# Nanobody changes against a DjlA N-terminal domain-containing protein

Target, a co-chaperone DjlA N-terminal domain-containing protein from Flavobacteriia: MKNNDWTREEFLAYVLLYAAHCDYFEDSAELNFILSKVDDKTFHRIHTEVVVDAEDQKLDKIQQYVSENNLSQSEKEAIIRDIKNVFFADGTVDIFEKNLFAVLKKIIG

Starting nanobody (both chains numbered sequentially, without an antibody scheme): QVQLQESGGGLVQAGGSLRLSCAASGRIDDNFLMGWFRQAPGKEREFVAAVHLIDDWTYNADSVKGRFTISRDNAKNTVSLQMNSLKPEDTAVYYCAAIELDPGSFGAKWYWGQGTQVTVSS

Structure prediction before any mutation:
């Protein structure tokens, strides 16, 4: 059973940490941005989930949350903006990041 | 350096119980989580359960939720996995893991045990 019990804040943390993990460039700007959106306890627990979840399971969990929860248009736009801020934090983006952003935008949006 | 030693594996009938233990030696602090992964023949290693050493928060894979319980002993660097209501699909090599998560980094540093075989017969 793939029941997803995330709060809105936990879902946002998971998506942003997933995006940061896929961006092979780790810097403090991405970390500080994510910590501005979620509290330390949520970050720590969701970081664990992202680290231990199998790669194919990660996208499935994101898709499942969106399918089971009725996100408003304004919520979707805010989430997409936050994902963009993670991918583009230092002003550089490669083709892999653009393709992943397109996938996440399609799932959420 | 962190070294991990599993024990408690074996052969058990479906519906039965086993308790796995993992003893850690070396420098383990609050930045770590400890947990269990398993690998069945021909399959990828999959997450089973973990516990944070800072606050004892636990996270279980859906496939074992309600059947497996992870716990730790604060006086010893030991984590245990109580496995109840075992099924043939739980058959696997079970690996203890220690994972160092640093809030100043997105990376993780992994330490693995040698594994212990669990076989569940029908």
């Amino acid at each position: 059973m793939k029941n997803n019990d995330w709060t809105r804040e936990e879902f946002l943390a998971y998506v942003l940490l997933y995006a940061a993990h896929c961006d092979y460039f780790e810097d403090s700007a991405e970390l500080n941005f994510i910590l501005s959106k979620v509290d330390d306890k949520t970050f720590h627990r969701i970081h664990t989930e992202v680290v231990v979840d199998a790669e194919d399971q990660k996208l499935d969990k994101i898709q499942q949350y969106v399918s089971e929860n009725n996100l408003s248009q304004s919520e979707k736009e805010a989430i997409i903006r936050d994902i963009k801020n993670v991918f583009f934090a230092d002003g550089t983006v490669d083709i892999f990041e653009k393709n992943l952003f397109a996938v996440l935008k399609k799932i959420i949006g | 350096q962190v070294q991990l030693q599993e024990s408690g594996g074996g052969l058990v009938q479906a519906g039965g119980s086993l308790r796995l233990s993992c003893a850690a030696s070396g420098r383990i602090d609050d930045n770590f989580l400890m947990g269990w992964f398993r690998q069945a023949p021909g399959k990828e290693r999959e997450f089973v359960a973990a516990v944070h050493l800072i606050d004892d928060w636990t996270y279980n894979a859906d496939s074992v939720k309600g059947r497996f319980t992870i716990s730790r002993d604060n006086a010893k660097n030991t984590v245990s996995l109580q496995m109840n209501s075992l099924k043939p699909e739980d058959t696997a090599v079970y690996y203890c893991a220690a994972i160092e998560l640093d809030p100043g980094s997105f990376g993780a540093k992994w330490y693995w045990g040698q594994g212990t075989q669990v076989t569940v017969s029908s």

All structures and outcomes below were computed by a structural model and remain unverified by experiment.

## 1. Positions 101 and 106

With Leu101→Val and Phe106→Leu in CDR3, the nanobody came out behind the starting design in the prediction. Val101 kept the target's His47 but fell short of Thr48 and Val51. Leu106 picked up the target's Phe25 while losing Ala20, Glu30, Leu31 and Ile34, suggesting that smaller side chains filled this largely hydrophobic site less well.

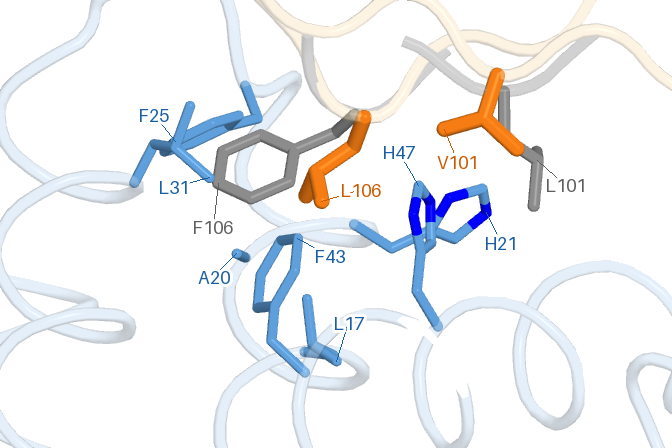
Phe106→Leu and Leu101→Val near the target's Leu17, Phe43 and His47, with old side chains gray, new ones orange and target residues blue. These views use one predicted model apiece and draw its polar contacts as dashes; the text counts only contacts that most of the models share.

## 2. Positions 52 and 104

His52→Leu in CDR2 and Gly104→Arg in CDR3 also came out behind the start. Leucine still lay against the target's His44 and Arg45 but could not make histidine's hydrogen bonds to His44 and Thr48. Arg104, like the glycine, only grazed the target's Leu31.

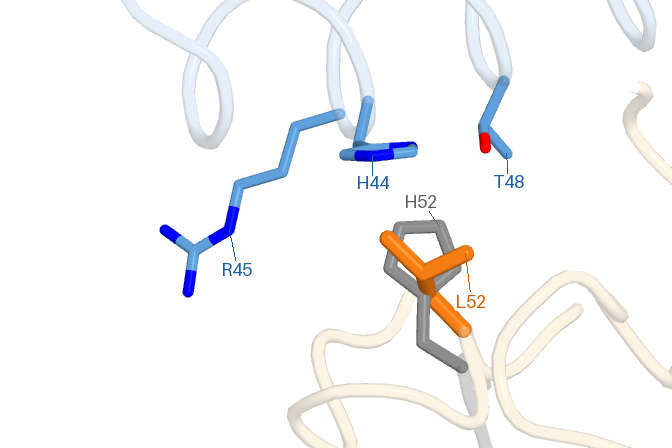
His52→Leu beside the target's His44, Arg45 and Thr48.

## 3. Positions 59, 104 and 107

Tyr59→Asp, Gly104→Arg and Gly107→Thr came out far behind, and the model could not place the nanobody reliably. Tyr59 in CDR2 had covered the target's Glu49 and Val52 and hydrogen-bonded to Asp53 and Lys61. An aspartate near two acidic residues may have been repelled, although the CDR3 loop also lost two flexible glycines.

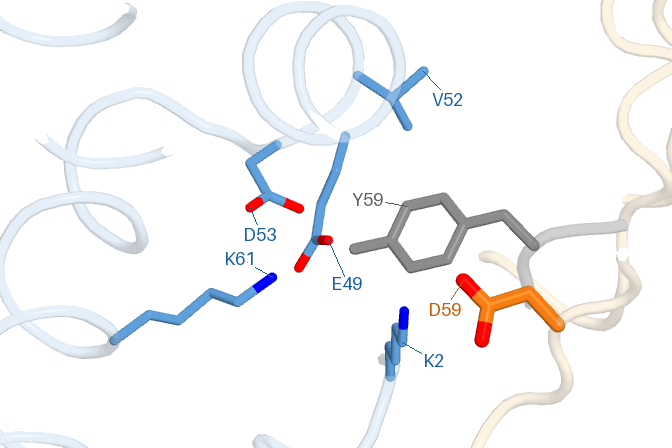
Tyr59→Asp with the target's Glu49, Val52, Asp53 and Lys61.

## 4. Positions 57 and 106

The prediction put Trp57→Asn with Phe106→Met far behind, again without a dependable binding arrangement. Trp57 in CDR2 had rested against the target's Arg45 and Thr48. Removing both its ring and that of Phe106 probably cost too much buried surface.

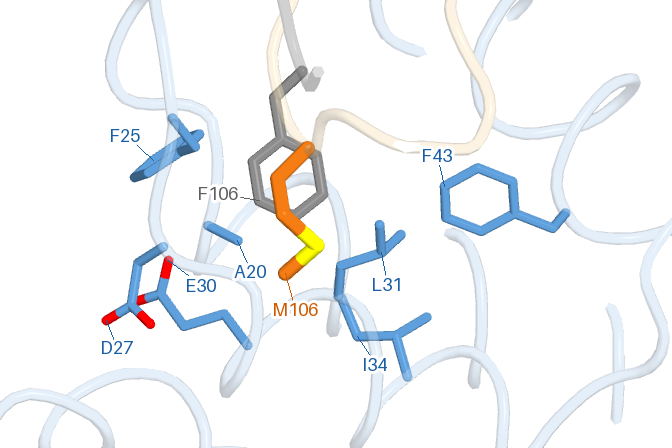
Phe106→Met among the target's Ala20, Leu31, Ile34 and Phe43.

## 5. Positions 52 and 57

His52→Arg and Trp57→Arg came out far behind, leaving the nanobody's placement uncertain. Both original CDR2 rings had touched the target's Arg45, so two added positive charges there plausibly caused repulsion.

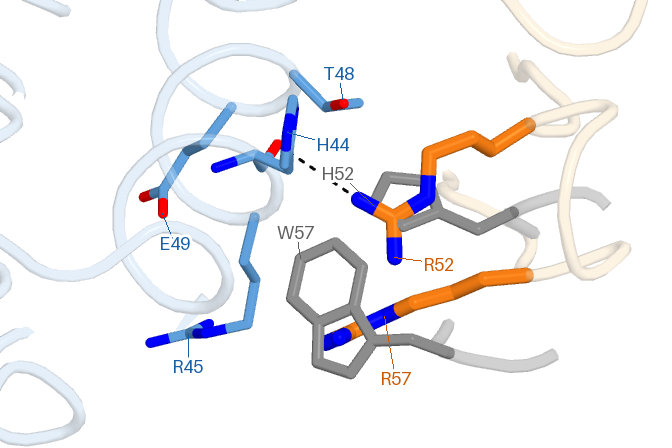
His52→Arg and Trp57→Arg near the target's His44, Arg45 and Thr48.

## 6. Positions 57 and 110

The pair Trp57→Tyr and Trp110→Phe finished behind the start in the prediction. Tyr57 held the target's Arg45 but not Thr48, while Phe110 in CDR3 retained Val51. The nanobody's Tyr59 also shifted toward the target's Thr48, giving up Glu49, Val52 and its hydrogen bond to Asp53.

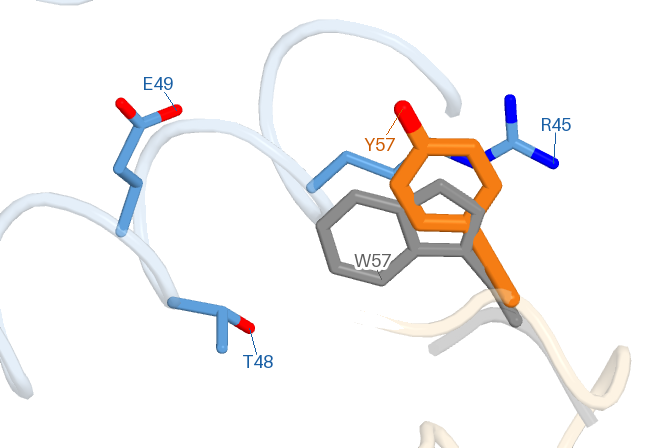
Trp57→Tyr beside the target's Arg45, Thr48 and Glu49.

## 7. Positions 52, 54 and 57

Three CDR2 changes, His52→Leu, Ile54→Arg and Trp57→Tyr, came out ahead in the prediction and became the current lead. Arg54 lay against the target's His44, which isoleucine had only brushed. Leu52 touched the target's His44 and Arg45, Tyr57 touched Arg45, and Tyr59 moved to hydrogen-bond with Arg45's backbone.

Leu52 and Tyr57 had each appeared in a step that fell behind. Arginine's longer reach may have made the difference, but it was never tested alone.

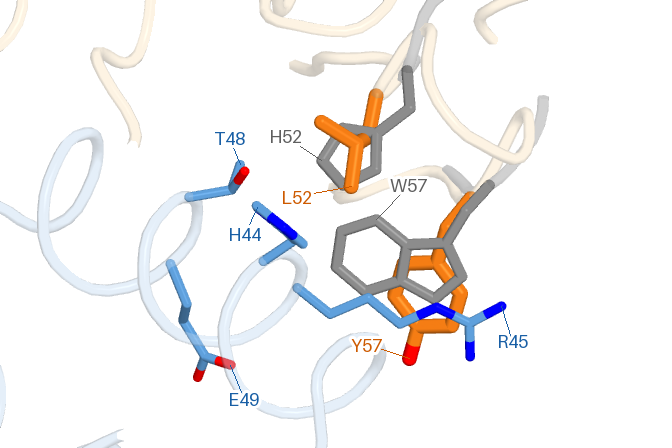
His52→Leu and Trp57→Tyr against the target's His44, Arg45 and Thr48.

## 8. Positions 33 and 109

Leu33→Ala in CDR1 and Lys109→Tyr in CDR3 came out ahead and were carried forward as the current lead. Ala33 kept only a faint contact with the target's Thr48, and neither residue at 109 touched the target consistently. Elsewhere, Tyr59 regained the target's Glu49, Leu101 settled against His47 and Pro103 reached Phe43. The benefit may have been indirect, through better seating of the loops.

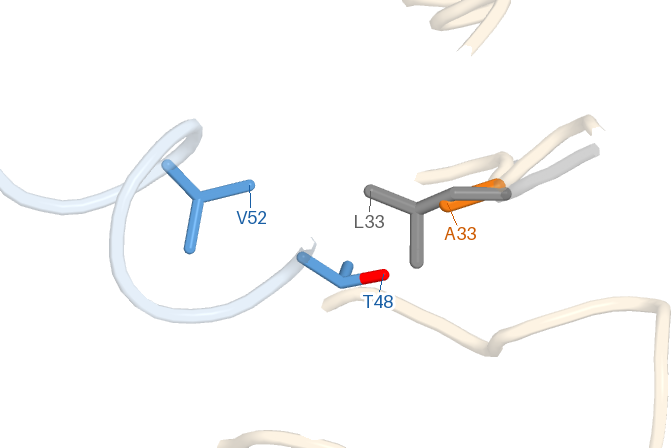
Leu33→Ala near the target's Thr48 and Val52.

## 9. Positions 54 and 108

Arg54→Leu with Ala108→Asp came out behind the current lead. Leu54 still met the target's His44. In CDR3, Asp108 traded alanine's contact with the target's Val51 for a hydrogen bond to His21, and Phe106 lost Glu30, Leu31 and Ile34. The new bond apparently did not compensate for that lost packing.

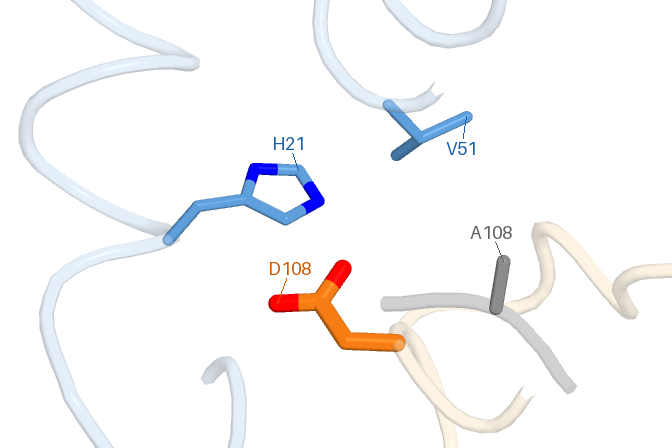
Ala108→Asp with the target's His21 and Val51.

## 10. Positions 52, 57 and 101

Together, Leu52→Glu, Tyr57→Trp and Leu101→Tyr landed far behind in the prediction. Glu52 and Tyr101 both hydrogen-bonded to the target's Thr48, and Trp57 stayed on Arg45. However, Glu52 left the target's His44 and Arg45, positions 101 and 108 lost Val51, and Trp110 lost Val52. Polar contacts again seemed a poor exchange for hydrophobic ones.

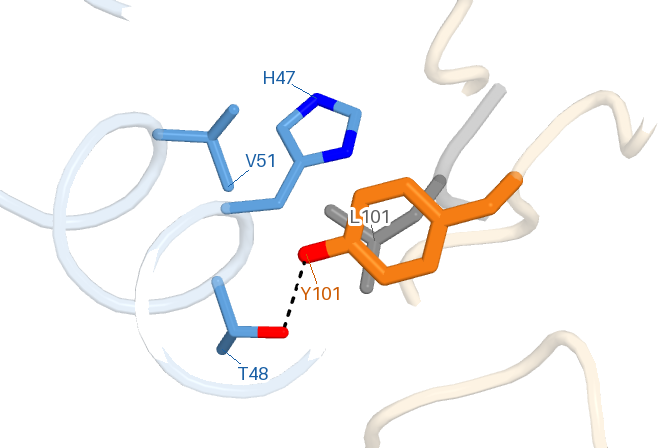
Leu101→Tyr beside the target's His47, Thr48 and Val51.

## 11. Positions 32, 104 and 105

Phe32→Tyr, Gly104→Arg and Ser105→Thr came out level with the current lead, which was retained. Position 32 in CDR1 stayed clear of the target. Arg104 skimmed the target's Phe25, Glu26 and Asp27 without forming a salt bridge, and Thr105 gained a contact with Glu26 to no evident benefit.

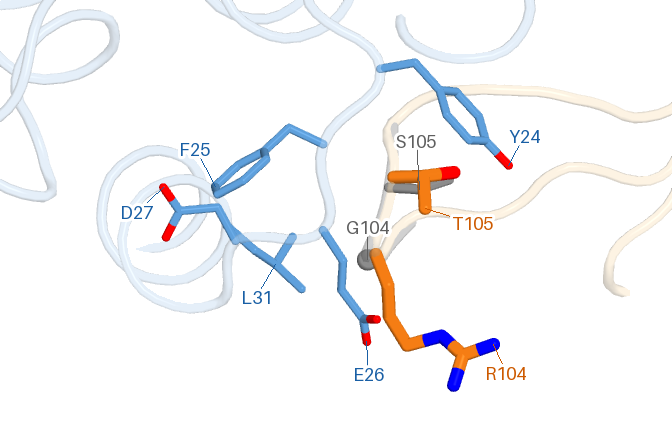
Gly104→Arg and Ser105→Thr near the target's Phe25, Glu26 and Asp27.

## 12. Positions 99 and 102

The prediction was about even for Ile99→Met and Asp102→Lys in CDR3, and neither was kept. Met99 made fuller contact with the target's Val52, but Trp110 lost that same residue. Position 102 hardly reached the target's His47 with either charge, which may explain why the reversal was tolerated.

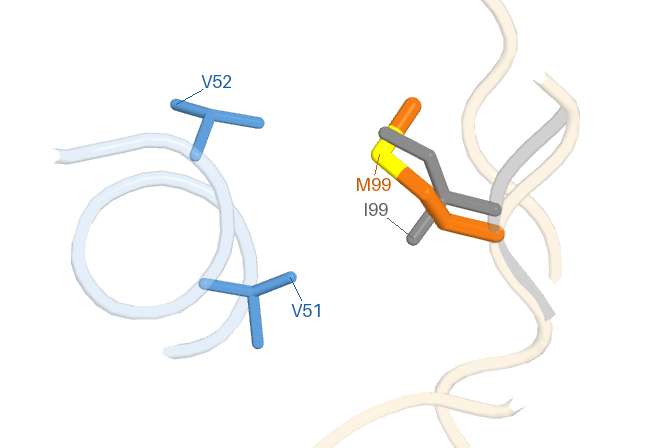
Ile99→Met beside the target's Val51 and Val52.

## 13. Positions 55 and 103

Asp55→Gln and Pro103→Thr came out behind. In CDR2, neutral Gln55 replaced a salt bridge to the target's Arg45 with hydrogen bonds to that residue and Lys41's backbone. Thr103 kept the target's Phe43, while Tyr59 moved off Arg45 and Thr48. Losing the charge pair was a likely cost, though removing proline may also have loosened CDR3.

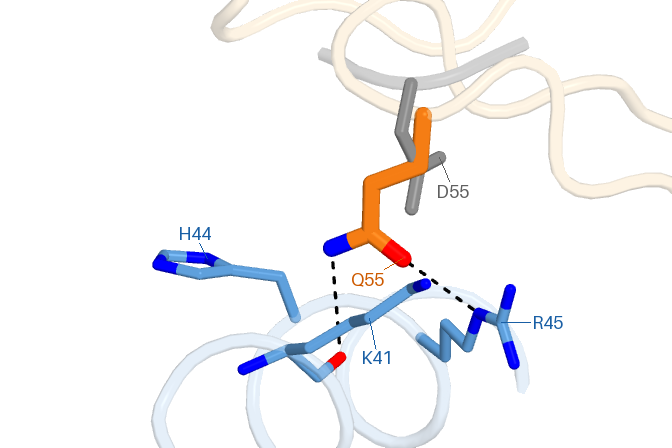
Asp55→Gln with the target's Lys41, His44 and Arg45.

## 14. Positions 54 and 99

With Arg54→His and Ile99→Val, the design fell far behind in the prediction. His54 still touched the target's His44, and Val99 remained marginal near Val51. Pro103 lost the target's Phe43 while Ser105 gained a hydrogen bond to Glu26. These modest differences did not explain so large a drop.

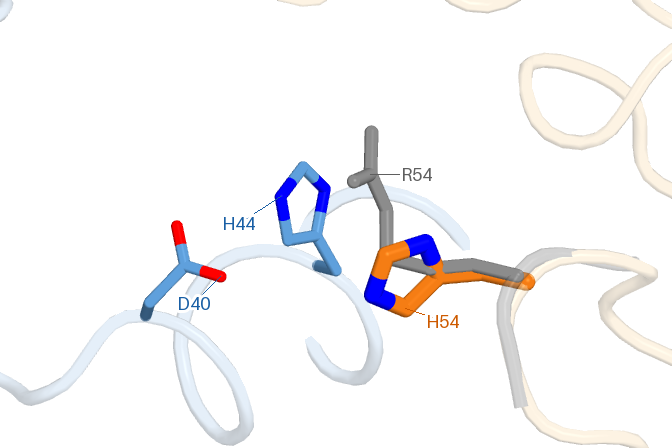
Arg54→His near the target's Asp40 and His44.

## 15. Positions 105 and 108

Ser105→Asn and Ala108→Val came out neither ahead nor behind and were set aside. Val108 preserved the nonpolar contact with the target's Val51, and Asn105 only brushed Leu31. A few neighboring contacts disappeared, including Phe106's backbone hydrogen bond to the target's His47, without apparent cost.

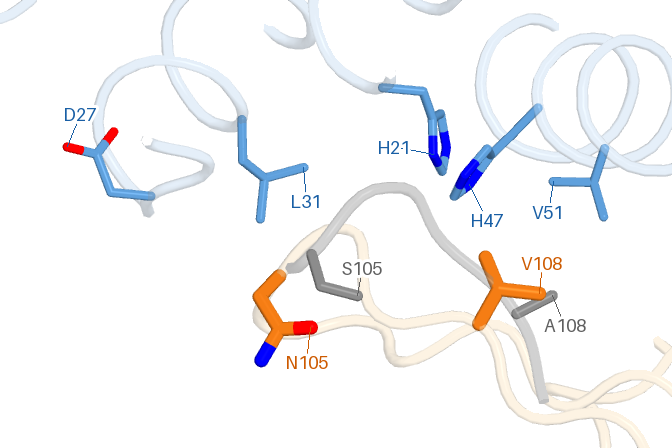
Ala108→Val and Ser105→Asn near the target's Leu31, His47 and Val51.

## 16. Positions 52, 54 and 59

Leu52→Met, Arg54→Ser and Tyr59→Phe ended behind the current lead. Met52 added the target's Thr48, but the short Ser54 no longer reached His44. Phe59 kept tyrosine's packing yet lacked the hydroxyl for bonding to the backbone of the target's Arg45. Either loss could have contributed.

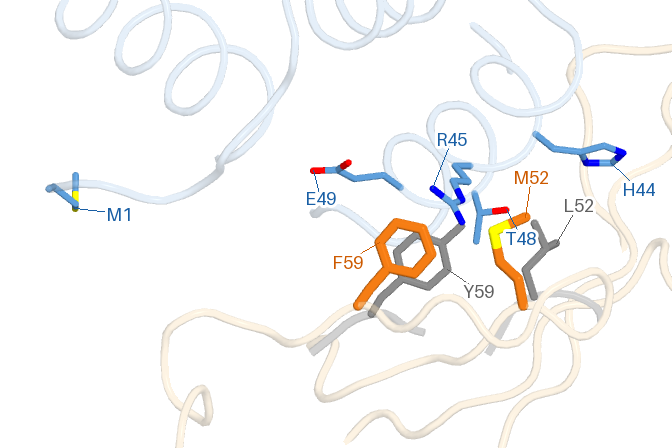
Tyr59→Phe and Leu52→Met along the target's His44, Arg45, Thr48 and Glu49.

## 17. Positions 52 and 55

The prediction placed Leu52→Trp with Asp55→Trp far behind. Trp52 kept only the target's His44, while Trp55 lay against Lys41 and His44 in place of the Arg45 salt bridge. Arg54 lost the target's His44 and Tyr59 lost Arg45, suggesting that two bulky rings crowded CDR2 out of position.

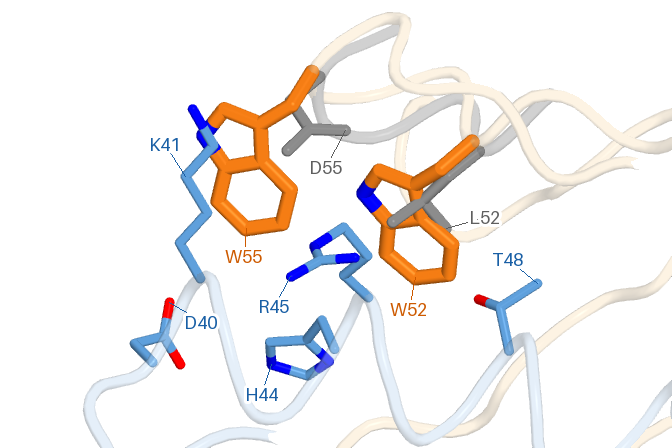
Leu52→Trp and Asp55→Trp near the target's Lys41, His44 and Arg45.

## 18. Positions 104 and 105

Gly104→Arg and Ser105→Thr, this time without the change at 32, came out level and were not adopted. Both residues only skirted the target's acidic Glu26, with Arg104 also near Asp27. Having an opposite charge nearby was apparently not enough.

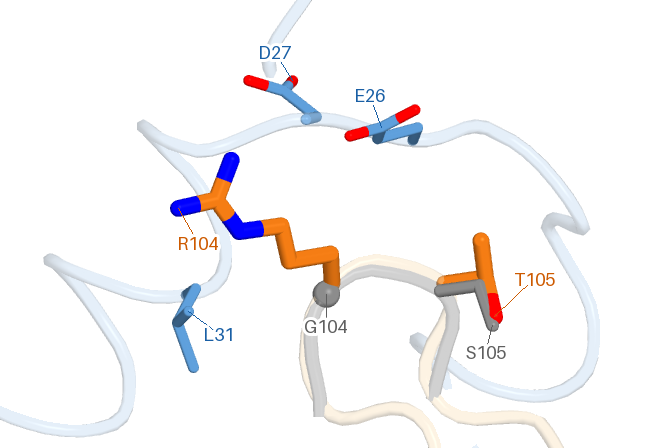
Gly104→Arg and Ser105→Thr beside the target's Glu26, Asp27 and Leu31.

## 19. Positions 105 and 108

Ser105→Thr with Ala108→Gly roughly tied the current lead, which stayed in place. Thr105 made only glancing contacts, and Gly108 gave up the target's Val51, suggesting that alanine's contact there was dispensable.

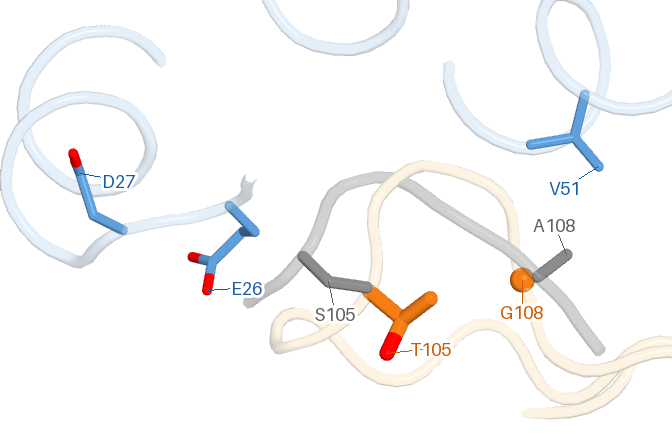
Ser105→Thr and Ala108→Gly near the target's Glu26, Asp27 and Val51.

## The final design and what the target wants

The best design was the one from step 8, carrying Leu33→Ala, His52→Leu, Ile54→Arg, Trp57→Tyr and Lys109→Tyr. It came out far ahead of the start in the prediction, with a confidently modelled interface.

Final nanobody: QVQLQESGGGLVQAGGSLRLSCAASGRIDDNFAMGWFRQAPGKEREFVAAVLLRDDYTYNADSVKGRFTISRDNAKNTVSLQMNSLKPEDTAVYYCAAIELDPGSFGAYWYWGQGTQVTVSS

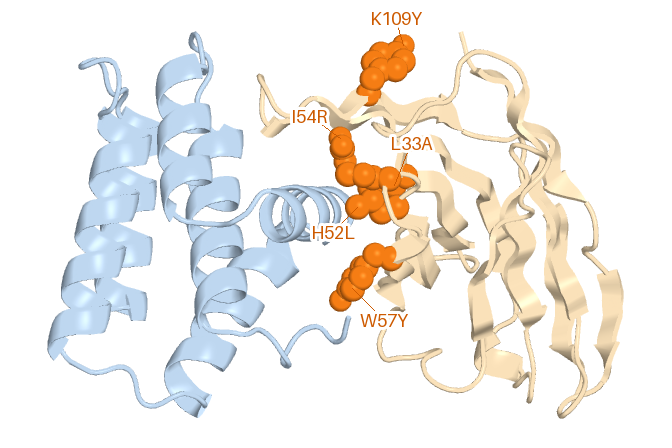
The final complex, with the target pale blue, the nanobody pale orange and side chains that differ from the start as orange spheres.

Because changes always came in groups, preferences at single positions are inferences. In CDR3, the predictions favored an aromatic Phe106 among the target's Leu17, Ala20, Glu30, Leu31, Ile34 and Phe43, and a medium-sized hydrophobic Leu101 across His47, Thr48 and Val51. Trp110 and the framework's Phe37 and Phe47 completed the nonpolar cover over the target's Val51 and Val52.

In CDR2, they favored surrounding the target's His44 and Arg45 with a compact nonpolar Leu52, a long Arg54, an acidic Asp55 for the salt bridge, an aromatic Tyr57, and Tyr59 with its hydroxyl. Nanobody positions 32, 102, 104 and 105 tolerated changes without gain, and 108 accepted glycine, alanine or valine.

The predictions disfavored shrinking Phe106, placing charge at 52, 57, 59 or 108, crowding CDR2 with tryptophans at 52 and 55, and giving up hydrophobic packing or the salt bridge for extra hydrogen bonds.